The binder covers a largely helical surface of bacteriohemerythrin from Bacteroidia, where a hydrophobic patch lies beside the N-terminal loop, bordered by charged and polar side chains. The binder is a 123-residue nanobody.

Target sequence: MTIEWNEKFSVSNTAIDAEHKSLFDALNSFYQGVQSGASNESLAALLTKLADYAATHFRSEEIFMKKIGFPELDRHKQEHQAFAEKIGGFLESYNSGKAPASFEVTHFIMDWIVNHIKREDMKYAKFSQGR

Starting binder: QVQLQESGGGLVQAGGSLRLSCTTSGLTDDDYTLSWFRQAPGEEREFVGAIMVEFDFTDYADSVKGRFTISRDNAKNTFYLQMNSLKTEDTAVYYCAARRYYSSIFKRPKYYWGQGTQVTVSS

Predicted structure:
């Protein structure tokens, strides 16, 4: 069971689209770890890798949004920071042995990534096309 | 104007099977997760399983994995919970719910709930 990138998620930017594909891959790896009953150490490692991909990707998006003068850049950055903080909380929970229910972690991350790309990232894509 | 209606609850012997239905209306796109929850008397509402409609991605609580299956019939705007190998601890009111994808981690998602259907598993 995987969540796959498809053309609905394209922001018409090859580099950013490739970064989104890498985020889906990292997400699927984390979910497969959860489904296989991986140790908290292994899950924390997979989630750290997802967080690293996200951080690199967020920097790419924020540079692009600044370059095109996207008016909602500051709000978009706050969304990125809030996601990073939530992932940090999940990591701390895995390391302390107090991990939340698996569906809460996976559903939050899946929802956020899918919604962020389809709705928030698409805003800067449309802005770029209209300039 | 999202509305959900469960049906198919009833009395069944342990080891038996039952299929619940959730008919939906007002879902105008695929940006929803449909979920099943259950609540036994005196207990908090418990996650059973979910389907992310856009991907046909399903997830289940550990207590029901391998016994329960979620499926959809897009032509009928209906989602199902197939419950096999039922146990007395599966006795509960079952709720269908729909949720839009999270738009911000600072806001709780809004669930739209059905009225619930009783499932009773006798020994």
């Amino acid at each position: 069971m995987t969540i796959e990138w498809n053309e609905k998620f394209s922001v018409s930017n090859t580099a950013i689209d490739a970064e989104h594909k890498s985020l889906f891959d990292a997400l699927n790896s984390f979910y497969q770890g959860v489904q296989s009953g991986a140790s908290n150490e292994s899950l924390a490692a997979l989630l750290t890798k997802l967080a690293d991909y996200a951080a690199t990707h967020f920097r790419s998006e924020e540079i692009f949004m600044k370059k095109i003068g996207f008016p909602e850049l500051d709000r978009h950055k706050q969304e990125h920071q809030a996601f990073a903080e939530k992932i940090g909380g999940f990591l701390e929970s895995y390391n302390s042995g107090k991990a939340p229910a698996s569906f809460e972690v996976t559903h939050f991350i899946m929802d956020w990534i899918v919604n962020h790309i389809k709705r928030e990232d698409m805003k800067y894509a449309k802005f770029s096309q209209g300039r | 104007q999202v509305q959900l209606q469960e049906s198919g609850g009833g009395l069944v012997q342990a080891g038996g099977s039952l299929r619940l239905s959730c008919t939906t209306s007002g879902l105008t796109d695929d940006d929803y997760t449909l979920s099943w929850f259950r609540q036994a008397p005196g207990e908090e509402r418990e996650f059973v399983g979910a389907i992310m409609v856009e991907f046909d991605f399903t997830d289940y609580a550990d207590s029901v994995k391998g016994r329960f299956t979620i499926s959809r019939d897009n032509a009928k705007n209906t989602f199902y919970l197939q419950m096999n190998s039922l146990k007395t601890e599966d006795t509960a009111v079952y709720y269908c719910a729909a949720r839009r994808y999270y738009s911000s981690i600072f806001k709780r998602p809004k669930y739209y709930w059905g009225q619930g259907t009783q499932v009773t598993v006798s020994s």

Numbering is sequential along each chain, with no antibody scheme. Mutations are always in the binder, and the residues they contact are the target's. Every structure and effect described here is computed, not measured.

## Variant 1: T33S, Y102G

T33 in CDR1 grazes target D111, while Y102 in CDR3 lies against F108 and D111 and makes a backbone hydrogen bond to N115. With T33S and Y102G, predicted affinity falls. No reliable pose emerges, so blaming the lost ring is only a guess.

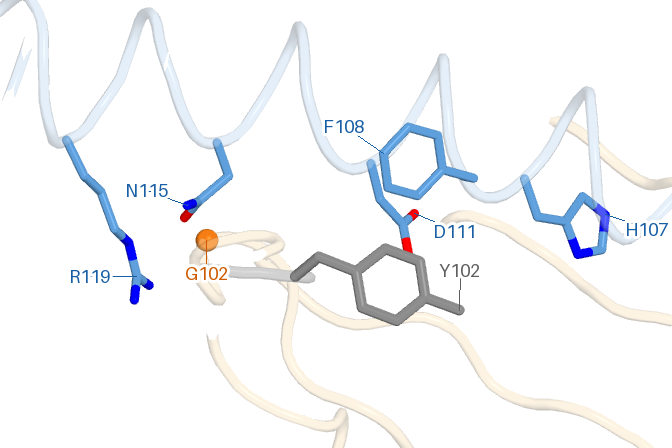
Y102G overlaid on the earlier pose, with the old side chain gray, the new residue orange, and target residues including F108, D111 and N115 blue. Here and below, any dashes link polar atoms that lie close in one sampled model; some don't hold up in repeat predictions, and the text doesn't count them.

## Variant 2: F55K

F55 in CDR2 rests on target I3, F9 and V114. Provided F55K is present, the binder's hold is expected to loosen greatly. Its placement is uncertain, but a charge probably suits this hydrophobic patch poorly.

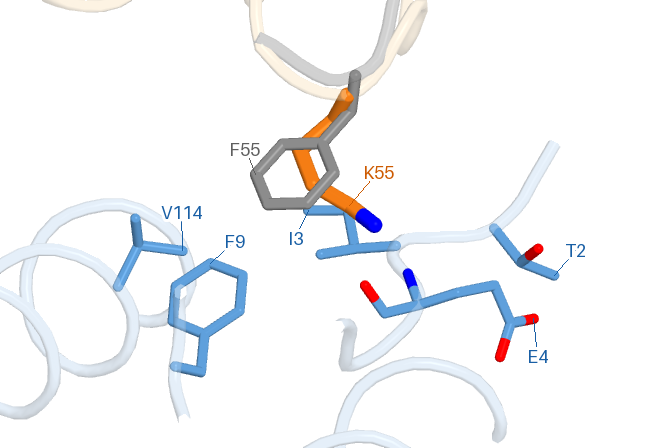
F55K overlaid on the earlier pose, near target I3, F9 and V114.

## Variant 3: F55R, Y102F

F55 covers the hydrophobic patch, and Y102 meets target F108 and D111. Introducing F55R and Y102F is predicted to lower binding sharply. There is no dependable pose; charge at 55 is again suspect, though Y102F may contribute.

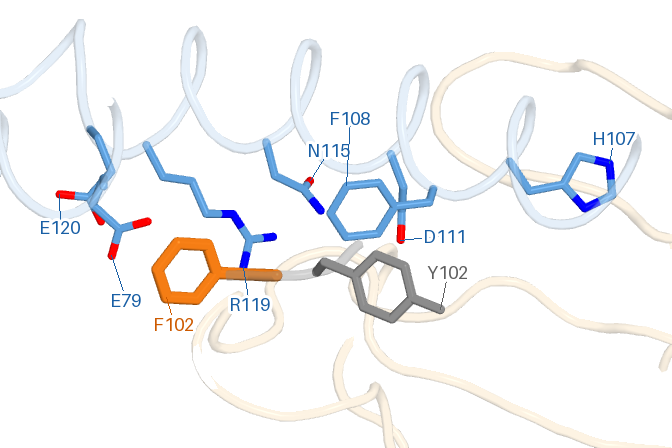
Y102F with target F108, D111 and N115.

## Variant 4: E54W, F55W

E54 in CDR2 forms a salt bridge with target K118, next to F55 on I3, F9 and V114. With E54W and F55W, modelled binding goes up, and this becomes the current lead.

W54 lies against K8, F9, V114 and K118, with a backbone hydrogen bond to K8. W55 keeps the old contacts, adds F24, M110 and I113, and hydrogen-bonds to the M110 backbone. Together, the larger rings plausibly bury enough nonpolar surface to outweigh the lost salt bridge.

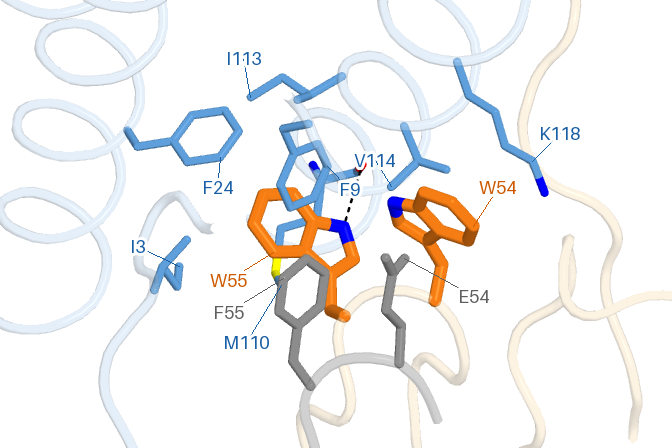
E54W and F55W with target F9, F24, M110, V114 and K118.

## Variant 5: M52F

M52 in CDR2 touches target H107 and M110. The M52F variant is predicted to bind more strongly than the current lead and replaces it. F52 keeps both partners, while binder W54 gains a backbone hydrogen bond to N6, W55 reaches L27, and D56 pairs with K8. The stiffer side chain may help seat the whole loop.

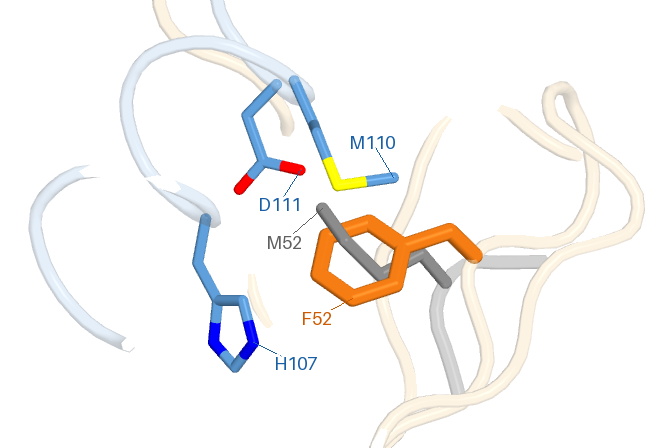
M52F with target H107, M110 and D111.

## Variant 6: W55M

W55 nestles among target I3, F9, F24, L27, M110, I113 and V114. With W55M, computed affinity falls steeply. Methionine retains F9, F24, M110 and V114 but loses the hydrogen bond. Its flexibility may support the loop poorly, since the neighboring links to target N6 and K8 weaken too.

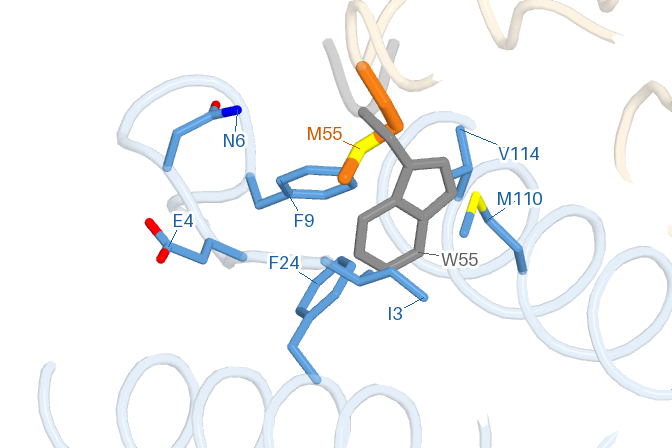
W55M with target F9, F24, M110 and V114.

## Variant 7: W55N, Y102I

W55 spans the hydrophobic patch, and Y102 leans on target F108 and D111. With W55N and Y102I present, the modelled hold loosens greatly. N55 only brushes I3, and I102 finds no lasting partner. Lost packing in either loop could be responsible.

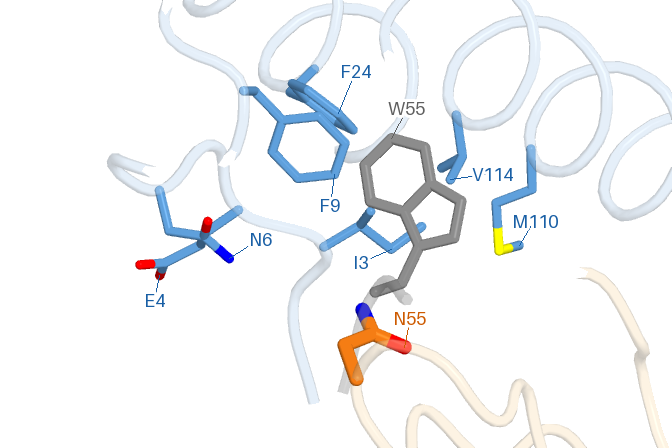
W55N with target I3, F9, M110 and V114.

## Variant 8: T33V, Y101R

In the current lead, T33 hydrogen-bonds to target D111, and Y101 in CDR3 touches D111 and V114. Introducing T33V and Y101R lowers predicted binding markedly. The binder shifts, and V33, lacking a hydroxyl, has no stable contact. R101 touches D111 and hydrogen-bonds to N115 but approaches target R119. Both charge repulsion and the lost bond may matter.

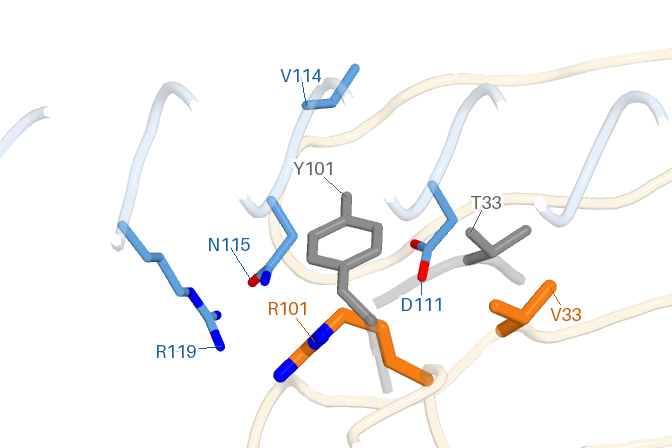
T33V and Y101R with target D111, V114, N115 and R119.

## Variant 9: D59Y

D59 in CDR2 hydrogen-bonds to target Y31 and H107. With D59Y, computed binding goes far down. The binder cannot be placed with confidence; a bulky ring probably cannot reproduce the short carboxylate's bonds.

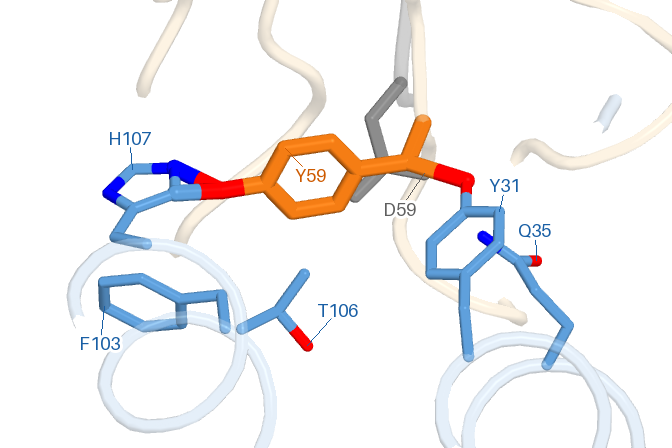
D59Y with target Y31, Q35 and H107.

## Variant 10: F52W, R99E

F52 sits on target H107 and M110, and R99 in CDR3 forms a salt bridge with D111. The variant with F52W and R99E is predicted to bind far less strongly than the current lead. Its pose is unresolved. Glutamate may repel D111, tryptophan may crowd its site, or both.

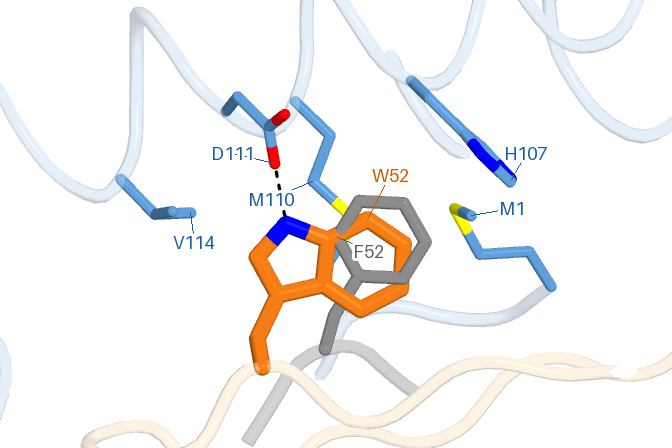
F52W with target H107, M110 and D111.

## Variant 11: W55V, F57L

W55 fills the hydrophobic patch, while F57 in CDR2 touches target M1, T2, I3, Y31 and M110. With W55V and F57L, predicted affinity stays about where it was, and the current lead is kept.

V55 touches only F9 and V114, and L57 retains M1, T2 and I3. New packing by binder D31 on R119, F37 on F103 and F52 on M1 may compensate, but the contacts do not fully explain this tolerance.

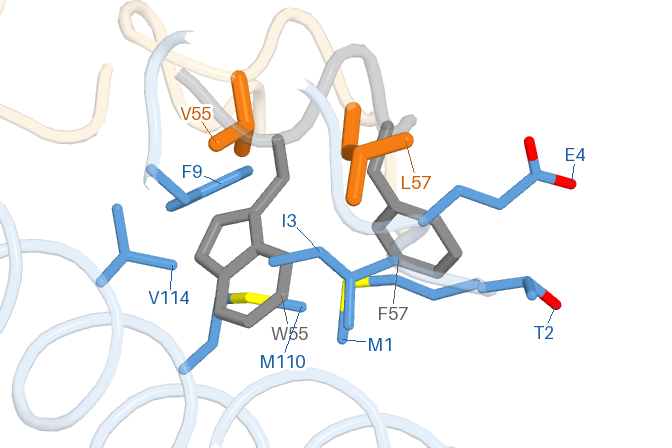
W55V and F57L with target M1, I3, F9 and V114.

## Variant 12: W54E, Y101P

W54 lies across target K8, F9, V114 and K118, and Y101 meets D111 and V114. Provided W54E and Y101P are present, the hold is expected to loosen. E54 regains the K118 salt bridge but gives up the ring's packing, and binder W55 loses F24 and L27. P101 touches N115. Reduced burial of CDR2 is a plausible cause.

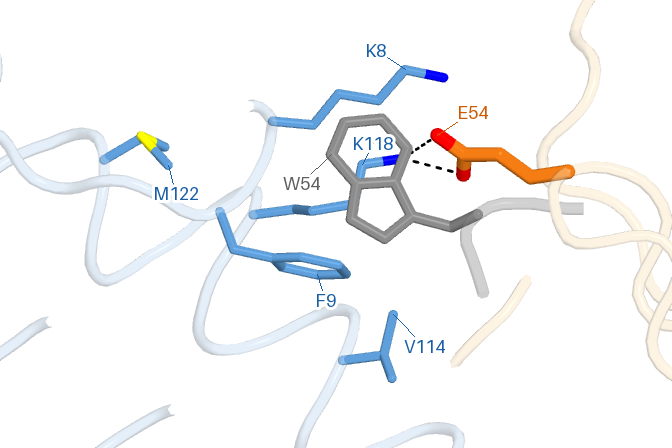
W54E with target K8, F9, V114 and K118.

## Variant 13: F52V, S103A

F52 contacts target H107 and M110, whereas S103 in CDR3 only skims E79 and N115. Introducing F52V and S103A lowers modelled binding severely. No trustworthy pose results. Valine may be too short at 52, though its effect is not isolated.

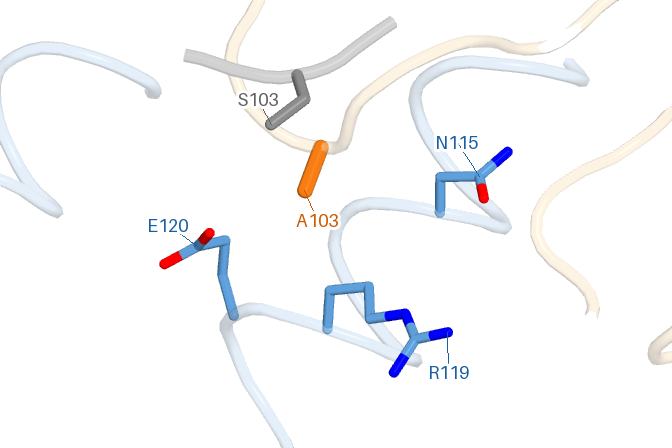
S103A with target N115, R119 and E120.

## Variant 14: D59S, Y101H

D59 links target Y31 and H107, and Y101 rests on D111 and V114. With D59S and Y101H, predicted binding goes down sharply. H101 keeps both partners, while S59 bonds to H107 but loses Y31. Binder W55 also loses L27, and D56 its salt bridge to K8, so removing the carboxylate may unsettle CDR2.

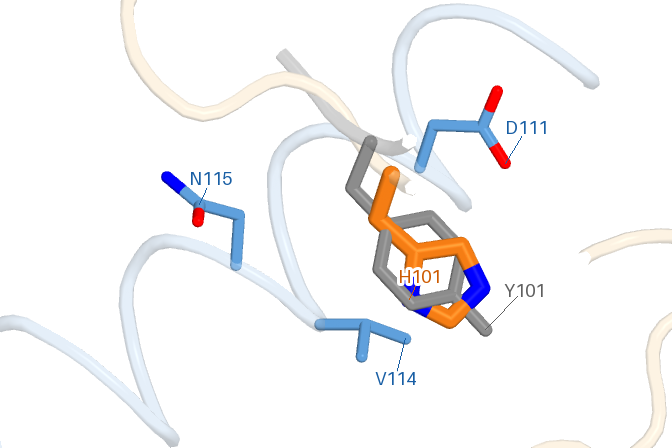
Y101H with target D111, V114 and N115.

## Variant 15: W55Q, S103L

W55 occupies the hydrophobic patch, and S103 scarcely reaches target E79 and N115. The variant with W55Q and S103L is computed to bind much less strongly than the current lead. Q55 keeps only M110 and V114, while L103 settles against N115 and R119. A polar amide probably suits the patch poorly, although leucine may share the blame.

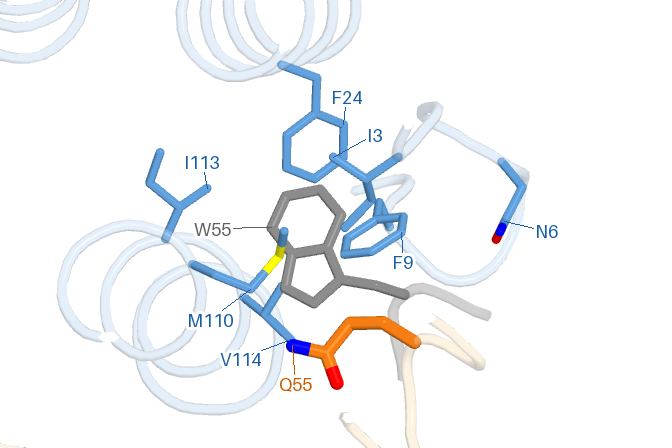
W55Q with target F9, F24, M110 and V114.

## Variant 16: F57L, Y101W

F57 covers the target's N-terminus, Y31 and M110, and Y101 touches D111 and V114. With F57L and Y101W, predicted affinity falls. L57 retains just M1 and I3. W101 adds N115, but neighboring binder Y102 loses F108. Either loss could matter; since variant 11 tolerates F57L, its effect may depend on context.

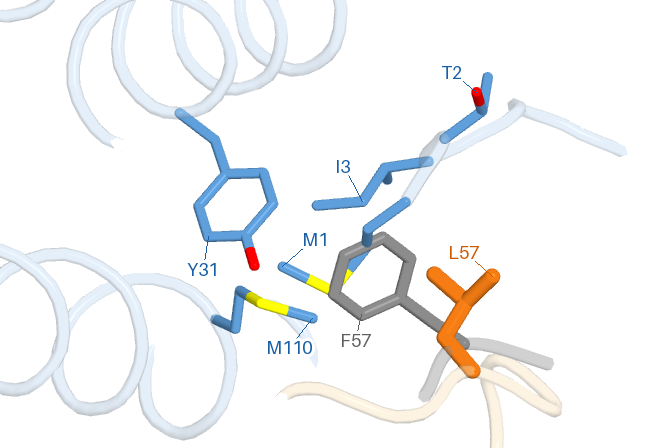
F57L with target M1, T2, I3, Y31 and M110.

## Variant 17: Y101P, S104N

Y101 lies on target D111 and V114, while S104 in CDR3 grazes E79 and N115. With Y101P and S104N present, the hold is predicted to tighten, and this becomes the current lead. P101 touches V114 and N115, and N104 has no persistent partner. The contacts do not explain the gain. Proline may stiffen CDR3 favorably, a benefit that W54E could mask in variant 12, but neither mutation is tested alone.

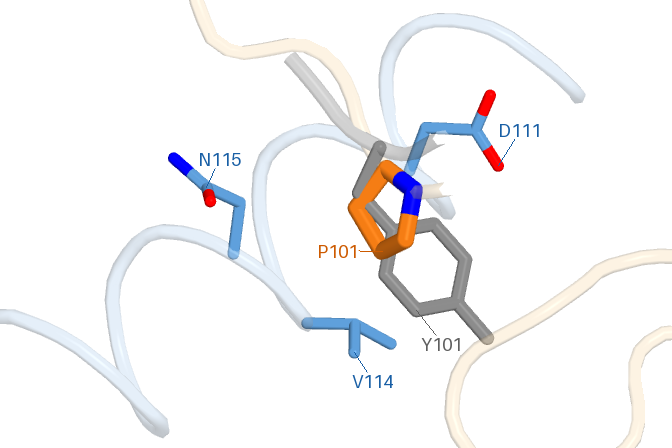
Y101P with target D111, V114 and N115.

## What this target favors

Variant 17 is the best design overall. It carries M52F, E54W, F55W, Y101P and S104N, and is predicted to bind far better than the start, with a confidently modelled interface.

Final binder: QVQLQESGGGLVQAGGSLRLSCTTSGLTDDDYTLSWFRQAPGEEREFVGAIFVWWDFTDYADSVKGRFTISRDNAKNTFYLQMNSLKTEDTAVYYCAARRPYSNIFKRPKYYWGQGTQVTVSS

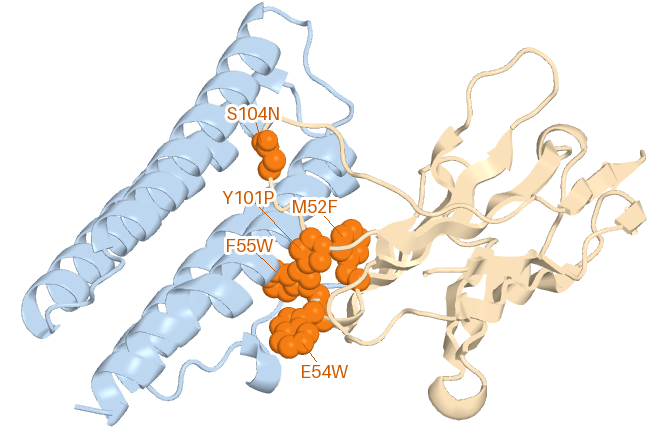
The final complex, with the target pale blue, the binder pale orange, and side chains that differ from the start as orange spheres.

The predictions favor an aromatic CDR2: phenylalanine at 52 against target H107 and M110, tryptophans at 54 and 55 around F9 and V114, and phenylalanine at 57 along the N-terminus. Valine at 55 with leucine at 57 is a tolerated alternative, though methionine at 55 fares badly.

Around this core, they favor keeping binder D59 bonded to target Y31 and H107, binder T33 and R99 facing D111, and binder D31 paired with K118. In CDR3, the preferred design combines P101 and N104 and keeps the Y102 ring on target F108.

The predictions argue against charged or polar side chains at 55 and against replacing D59. Valine or tryptophan at 52, an acid facing target D111, and a positive charge near target R119 also look best avoided, although each appears only alongside another mutation.